User: Here is an ArsR family transcriptional regulator from Bacteroidota, possibly just one domain, with an 89-residue minibinder.

Target: MNTKKHLPMCGTQIDRATRMVRAYKHPNRYEIIGRLLRHGKLSSGEIASYLKLEEHYISEQLDILCRNGLVTVEGFGEQRYFAANEARLQVLKKCVAVFNNSASN

Starting binder: NLIKSVLAKIAIIFVYFFPKFKYTKENVKKTVKKNPKEGKKFIEEIFDLFDDEEEKEIAKKILEKIEEDDEILDLLLKFIKKAQKAKKN

Folding the sequences together gives this model.
């Protein structure tokens, strides 16, 4: 059992959060997430078609998003479908909401 | 009051990204001391999302002063307490 929940924050936890934010900031990765939030599960080919980008490039971006916890993959082989990790994205959405409210003032 | 606005944003960011952390004066000082570059990098990446250079610079200054200025840390902890209460509701 892992009982480390109440330990002080370590550099690895902070660095992981930084990497997640960096993965989110890229324009194409932001658009991928937007498509997944609107349409639900999509294949890499479907995402490539929506964004008019090469499927190999989209697959590379999806790998970055998956490694950083912003996207999940379901299925196997050529039937793989990707979905936004809505629990993780809620943290980023809250940050956006806070800054948008402040900016309008 | 721009400083208070930035402190409130920092508090919300920390509470949402690190909800299991025990936010005490001692723990915050220890974390900042052990991870001086990591905290600044994280805040820079977050504030870059919103393209607000003035608030980003203030946030960096706040993080630099946390170890040595108990008044700034006390105020940040007040905002963290508010953010934790708001998150539960």
């Amino acid at each position: 059992m892992n009982t480390k929940k109440h330990l002080p924050m370590c550099g690895t936890q902070i660095d992981r959060a930084t990497r997640m934010v960096r993965a989110y900031k890229h324009p194409n990765r932001y658009e991928i997430i937007g498509r997944l939030l609107r349409h639900g599960k999509l294949s890499s080919g479907e995402i490539a078609s929506y964004l008019k980008l090469e499927e190999h490039y989209i697959s590379e971006q999806l790998d970055i998003l998956c490694r950083n916890g912003l996207v999940t993959v379901e299925g196997f082989g050529e039937q793989r479908y990707f979905a936004a990790n809505e629990a993780r994205l809620q943290v980023l959405k809250k940050c956006v909401a806070v800054f948008n409210n402040s900016a309008s003032n | 009051n721009l400083i208070k606005s930035v402190l409130a944003k920092i508090a919300i960011i920390f509470v949402y990204f690190f909800p299991k952390f025990k936010y005490t004066k001692e723990n915050v000082k220890k974390t900042v001391k052990k991870n001086p570059k990591e905290g600044k990098k994280f805040i820079e990446e977050i504030f870059d999302l919103f393209d607000d250079e003035e608030e980003k610079e203030i946030a960096k200054k706040i993080l630099e002063k946390i170890e040595e200025d108990d008044e700034i840390l006390d105020l940040l902890l007040k905002f963290i307490k508010k953010a934790q209460k708001a998150k539960k509701n």

How does the binder sit?

Model: Mainly through its first and third helices. Binder Phe17, Phe18, Phe42, Ile46 and Leu49 cover a largely nonpolar target surface around Ile14, Ala17 and Val21. Binder Lys9, Ile13, Phe47 and Phe50 help surround target Phe99, while binder Glu45 and Asp48 form salt bridges with target Lys25. All structures and outcomes here are computed, not measured.

User: Taking that as the baseline, what do F21Y, F42K, F47R and D48E do to affinity?

Model: They sharply reduce predicted affinity, leaving no reliable pose. Charges replace the rings that meet target Ile14, Ala17 and Phe99, a plausible cost, though the swaps cannot be judged separately.

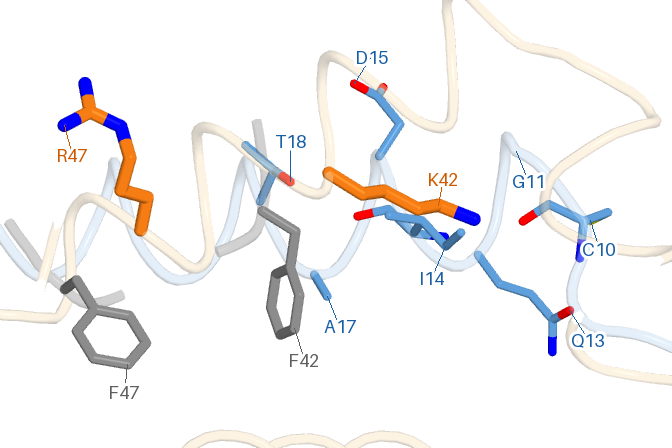
F42K and F47R overlaid on the baseline pose, with target Ile14 and Ala17 shown; old side chains are gray, new ones orange and target residues blue. Dashes in these pictures mark polar contacts in a single prediction; the text goes by what most predictions agree on, which may be fewer bonds.

User: How does F18A with I46Q compare with the baseline?

Model: It probably underperforms badly, and the model cannot settle on a placement. Alanine cannot match the ring's reach toward target Met9, Ile14 and Ala17, and glutamine brings a polar amide toward target Val21 and Phe99. Either could be responsible.

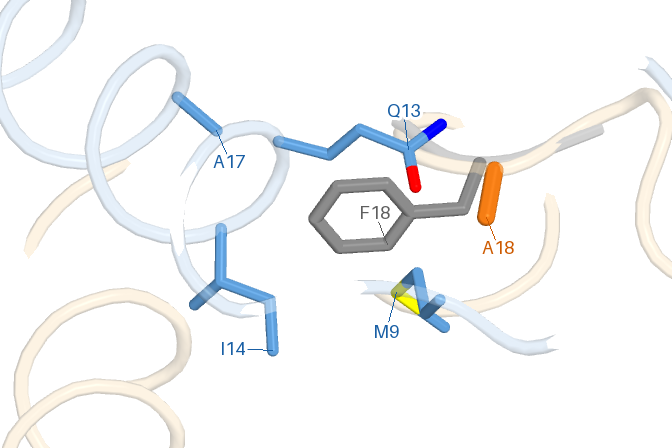
F18A on the baseline pose, near target Met9, Ile14 and Ala17.

User: How do K9F and G39N affect the favourability of binding?

Model: Predicted favourability plunges, with no dependable complex. Binder Lys9 lies against target Phe99 and binder Gly39 grazes target Ile14, so a rigid ring or an added side chain may crowd those spots.

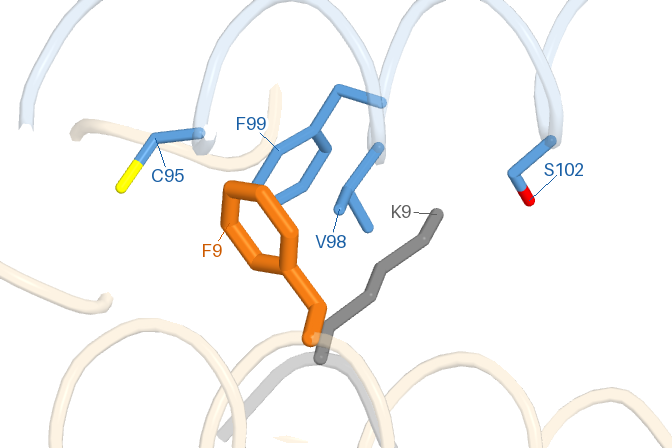
K9F on the baseline pose, near target Val98 and Phe99.

User: What happens to affinity with F17Y and T31Y?

Model: It is predicted to fall steeply, and the pose becomes uncertain. One swap adds a hydroxyl among target Met20, Val21 and Val91; the other adds bulk beside target Met9.

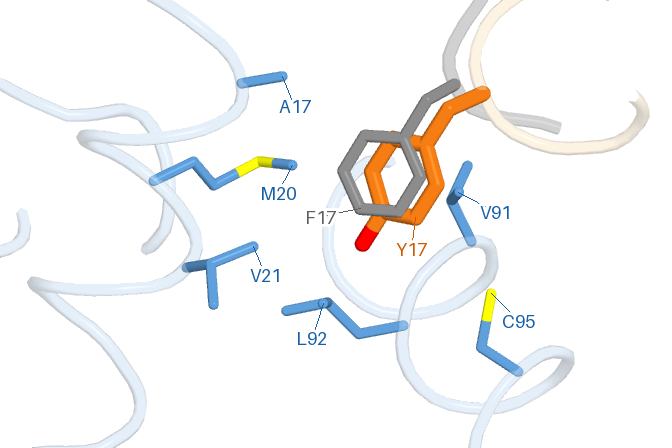
F17Y with target Met20, Val21 and Val91.

User: Evaluate F17W, F18I, E38F and I46V.

Model: This variant probably falls far short, with no convincing placement. All the new side chains are hydrophobic, but they reshape the surface facing target Ile14, Ala17 and Val21, suggesting that shape matters too.

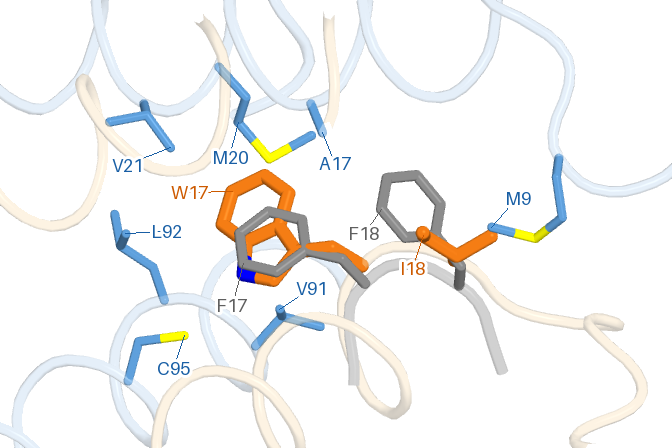
F17W and F18I with target Met9, Ala17 and Val21.

User: Is binding more or less favourable with T31D, F42Y, E45I and L49K?

Model: Much less, by prediction, and the docking is unresolved. Isoleucine cannot keep binder Glu45's salt bridges to target Arg22 and Lys25, and binder Lys49 would put positive charge near that same Lys25. The other swaps may contribute.

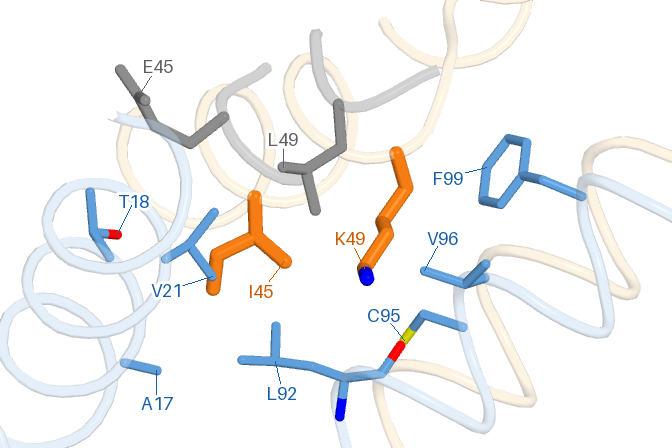
E45I and L49K on the baseline pose, near target Thr18, Val21 and Val96.

User: What does F47E alone do to affinity?

Model: It greatly lowers predicted affinity, and no trustworthy pose remains. Binder Phe47 rests against target Phe99, and a carboxylate is presumably a poor partner for that ring.

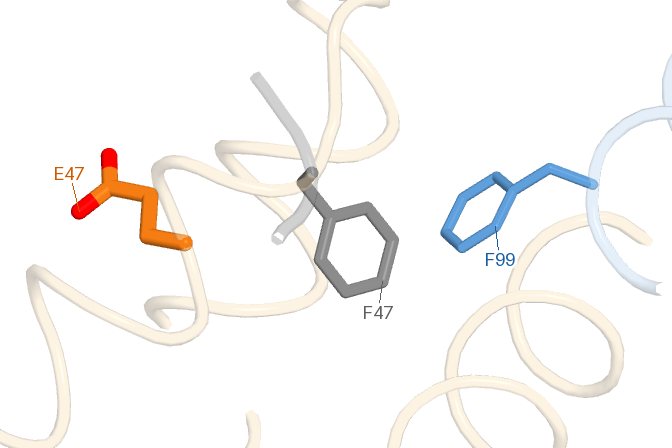
F47E on the baseline pose, beside target Phe99.

User: How does K9D with E55Q compare?

Model: It probably does much worse, without a clear binding mode. Aspartate lacks the long carbon chain that binder Lys9 lays against target Phe99. Binder Glu55 only brushes that ring, but its swap cannot be ruled out.

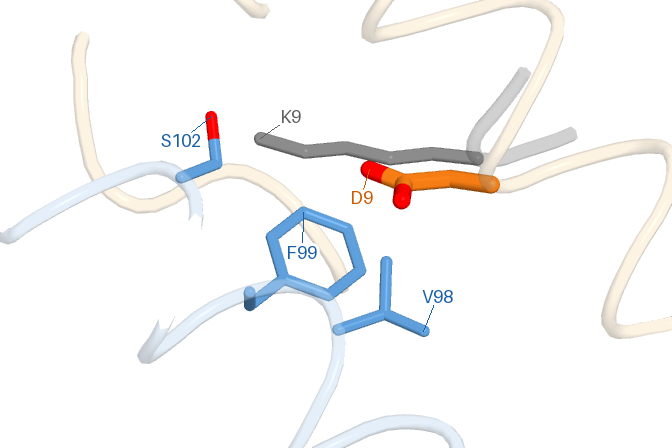
K9D on the baseline pose, near target Val98 and Phe99.

User: How does I13T affect favourability?

Model: Computed favourability drops sharply, and the placement is unreliable. Threonine is branched like isoleucine but smaller and polar, so it likely covers target Phe99 poorly.

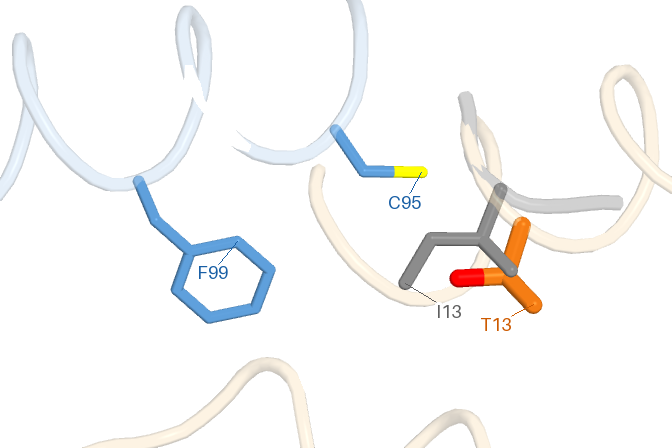
I13T on the baseline pose, near target Cys95 and Phe99.

User: What does F17Y do to affinity by itself?

Model: It reduces predicted affinity, though less than when paired with T31Y. The tyrosine keeps target Val91 and Cys95 but loses Ala17, Met20 and Val21, while binder Lys22 picks up target His6. The hydroxyl may sit poorly in this nonpolar pocket.

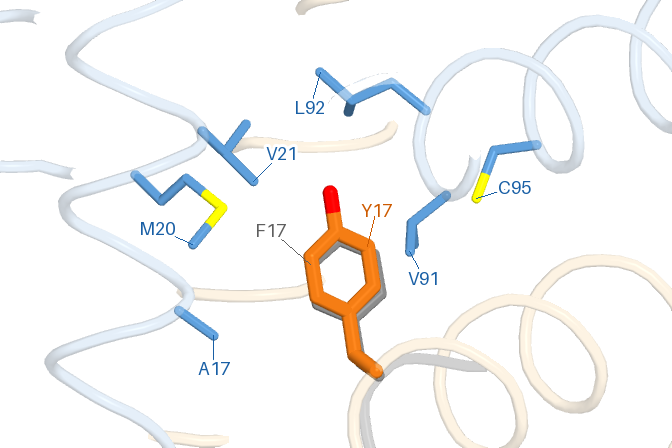
F17Y with target Ala17, Met20, Val91 and Cys95.

User: Evaluate F50K.

Model: It probably outperforms the baseline, and takes its place. The old ring touches target Cys95, Val96 and Phe99. Lysine stays against Phe99 and hydrogen-bonds to its backbone, while binder Ile13 gains target Cys95. A carbon chain with a polar tip seems to suit this spot.

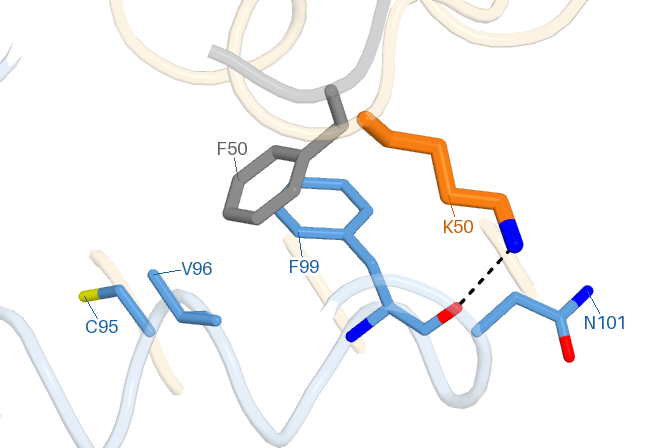
F50K with target Cys95, Val96 and Phe99.

User: How does favourability respond to adding F17M and K22P?

Model: It rises in the prediction, so both join the baseline. Binder Met17 keeps target Met20 and Val91 from the ring's wider footprint. Binder Leu49 gains target Val96 and Phe99, and binder Lys50 hydrogen-bonds to target Asn100, though binder Phe42 loses target Ile14. Flexible methionine may let the helices settle, or proline, with no steady target contact, may stiffen its loop.

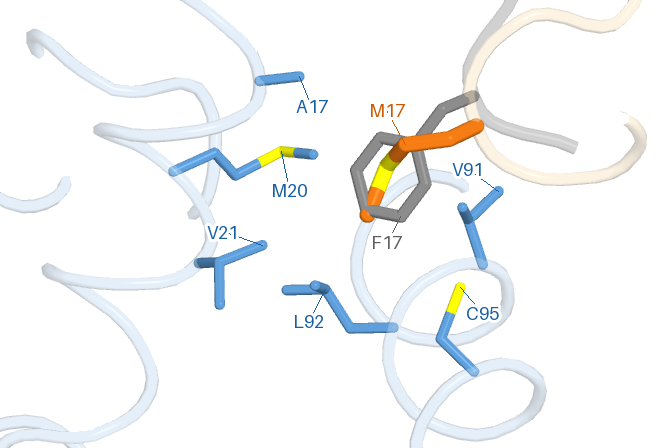
F17M with target Met20 and Val91.

User: What does E38K do to affinity?

Model: It lowers predicted affinity, so the baseline stands. Lysine keeps the glutamate's contacts with target Gly11 and Ile14 and adds a salt bridge to target Asp15. However, binder Met17, Leu49 and Lys50 lose their links to target Val91, Val96 and Asn100, respectively, which may outweigh that gain.

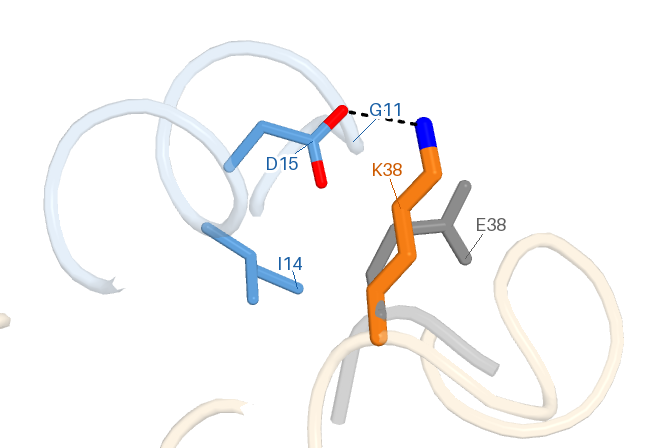
E38K with target Gly11, Ile14 and Asp15.

User: How does F18Y compare with the baseline?

Model: It probably trails by a wide margin, yielding no credible pose. Binder Phe18 meets target Met9, Ile14 and Ala17, where an added hydroxyl may lack room or a hydrogen-bond partner.

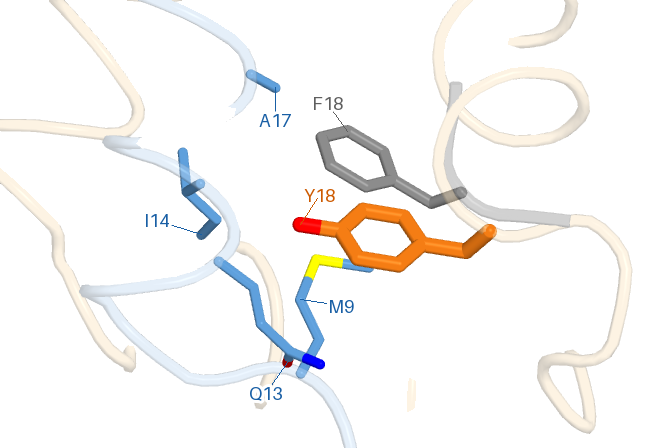
F18Y on the baseline pose, near target Met9, Ile14 and Ala17.

User: What about favourability with E38K, F47W, D51G and E64D together?

Model: It is predicted to go up, and this becomes the baseline. Binder Lys38 again pairs with target Asp15, binder Trp47 keeps a ring against target Phe99, and binder Gly51 grazes it. Binder Asp64 has no steady target contact. Binder Ile13 shifts from target Phe99 to Val98, and binder Phe21 gains target Cys10. Since E38K alone does worse, the gain seems to need at least one companion, but which is unclear.

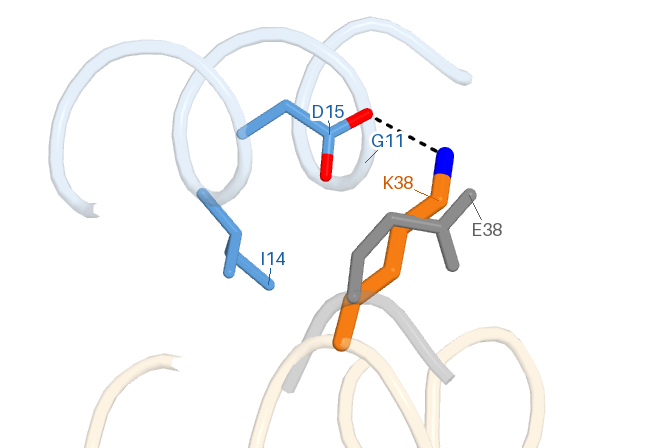
E38K with target Gly11, Ile14 and Asp15.

User: What do F42L and K50F do to affinity?

Model: They cut predicted affinity heavily. Binder Leu42 adds target Ile14 and Thr18 to Ala17, and binder Phe50 regains target Cys95, but binder Ile13 loses Cys95 and Val98. The contacts do not explain so large a drop, though it fits the earlier preference for lysine at binder position 50.

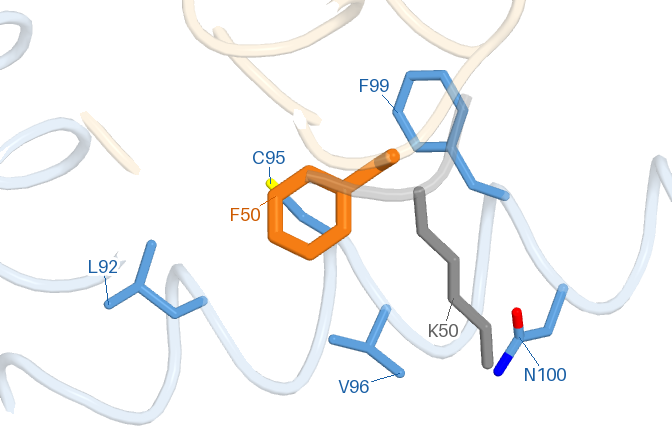
K50F with target Cys95, Val96 and Phe99.

User: Evaluate F42K on its own.

Model: It probably fares far worse, with no well-defined complex. The ring covers target Ala17, and burying a charge against that methyl group is likely costly.

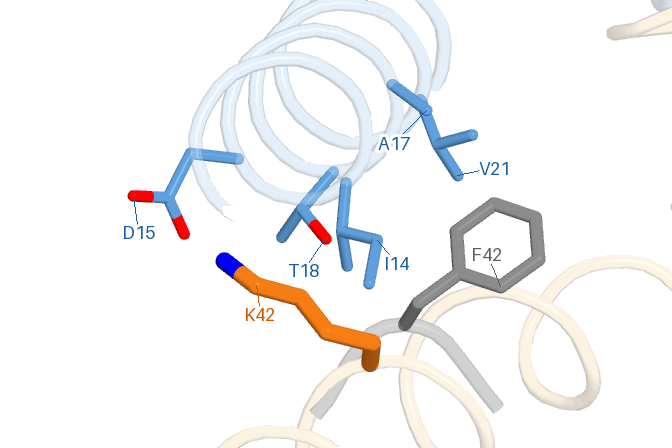
F42K on the baseline pose, near target Ile14, Ala17 and Val21.

User: How do I13A, F18L, D48L and L49I affect favourability?

Model: Modelled favourability falls a long way. Binder Ala13 loses target Val98 and only skims Cys95, and binder Leu18 slips off target Ala17. Binder Leu48 gives up the salt bridge to target Lys25, and binder Ile49 loses target Tyr24. These losses may add up.

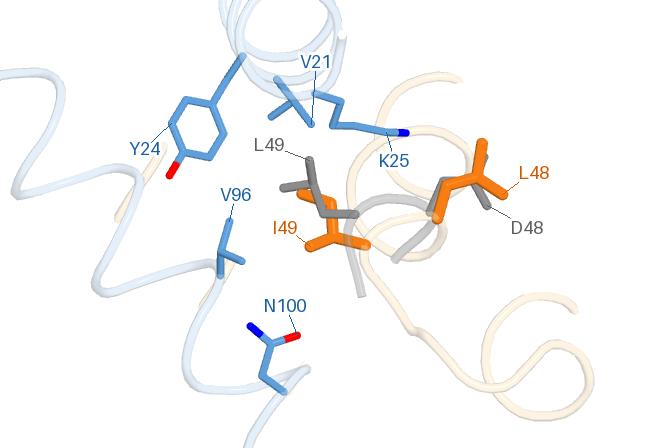
L49I and D48L with target Val21, Tyr24 and Lys25.

User: Which design is best overall, and what does this target want?

Model: The best carries F17M, K22P, E38K, F47W, F50K, D51G and E64D. It has a confidently modelled interface and is predicted to bind far better than the start.

Final binder: NLIKSVLAKIAIIFVYMFPKFPYTKENVKKTVKKNPKKGKKFIEEIWDLKGDEEEKEIAKKILDKIEEDDEILDLLLKFIKKAQKAKKN

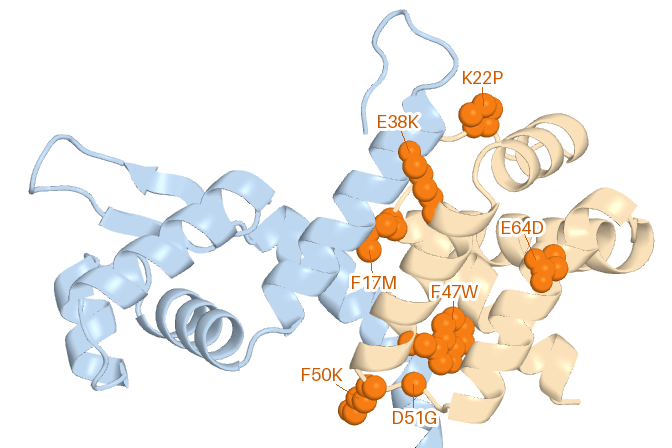
The final complex, with the target pale blue, the binder pale orange and changed side chains as orange spheres.

The predictions favor a nonpolar core, with binder Phe18 and Phe42 over target Ala17, Ile46 and Leu49 on target Val21, and Ile13 on target Cys95 and Val98. Beside target Phe99, they favor an aromatic at binder position 47 and lysine at 50. Methionine at binder position 17 suits target Met20 and Val91, though it is only tested alongside Pro22.

Around that core, the best design keeps binder Glu45 and Asp48 facing target Lys25, with Glu45 also reaching Arg22. Binder Lys38 pairs with target Asp15 but is favored only in combination. The predictions argue against tyrosine at binder positions 17 and 18, threonine at 13, lysine at 42 and glutamate at 47, and against trusting a new salt bridge without checking what is lost elsewhere.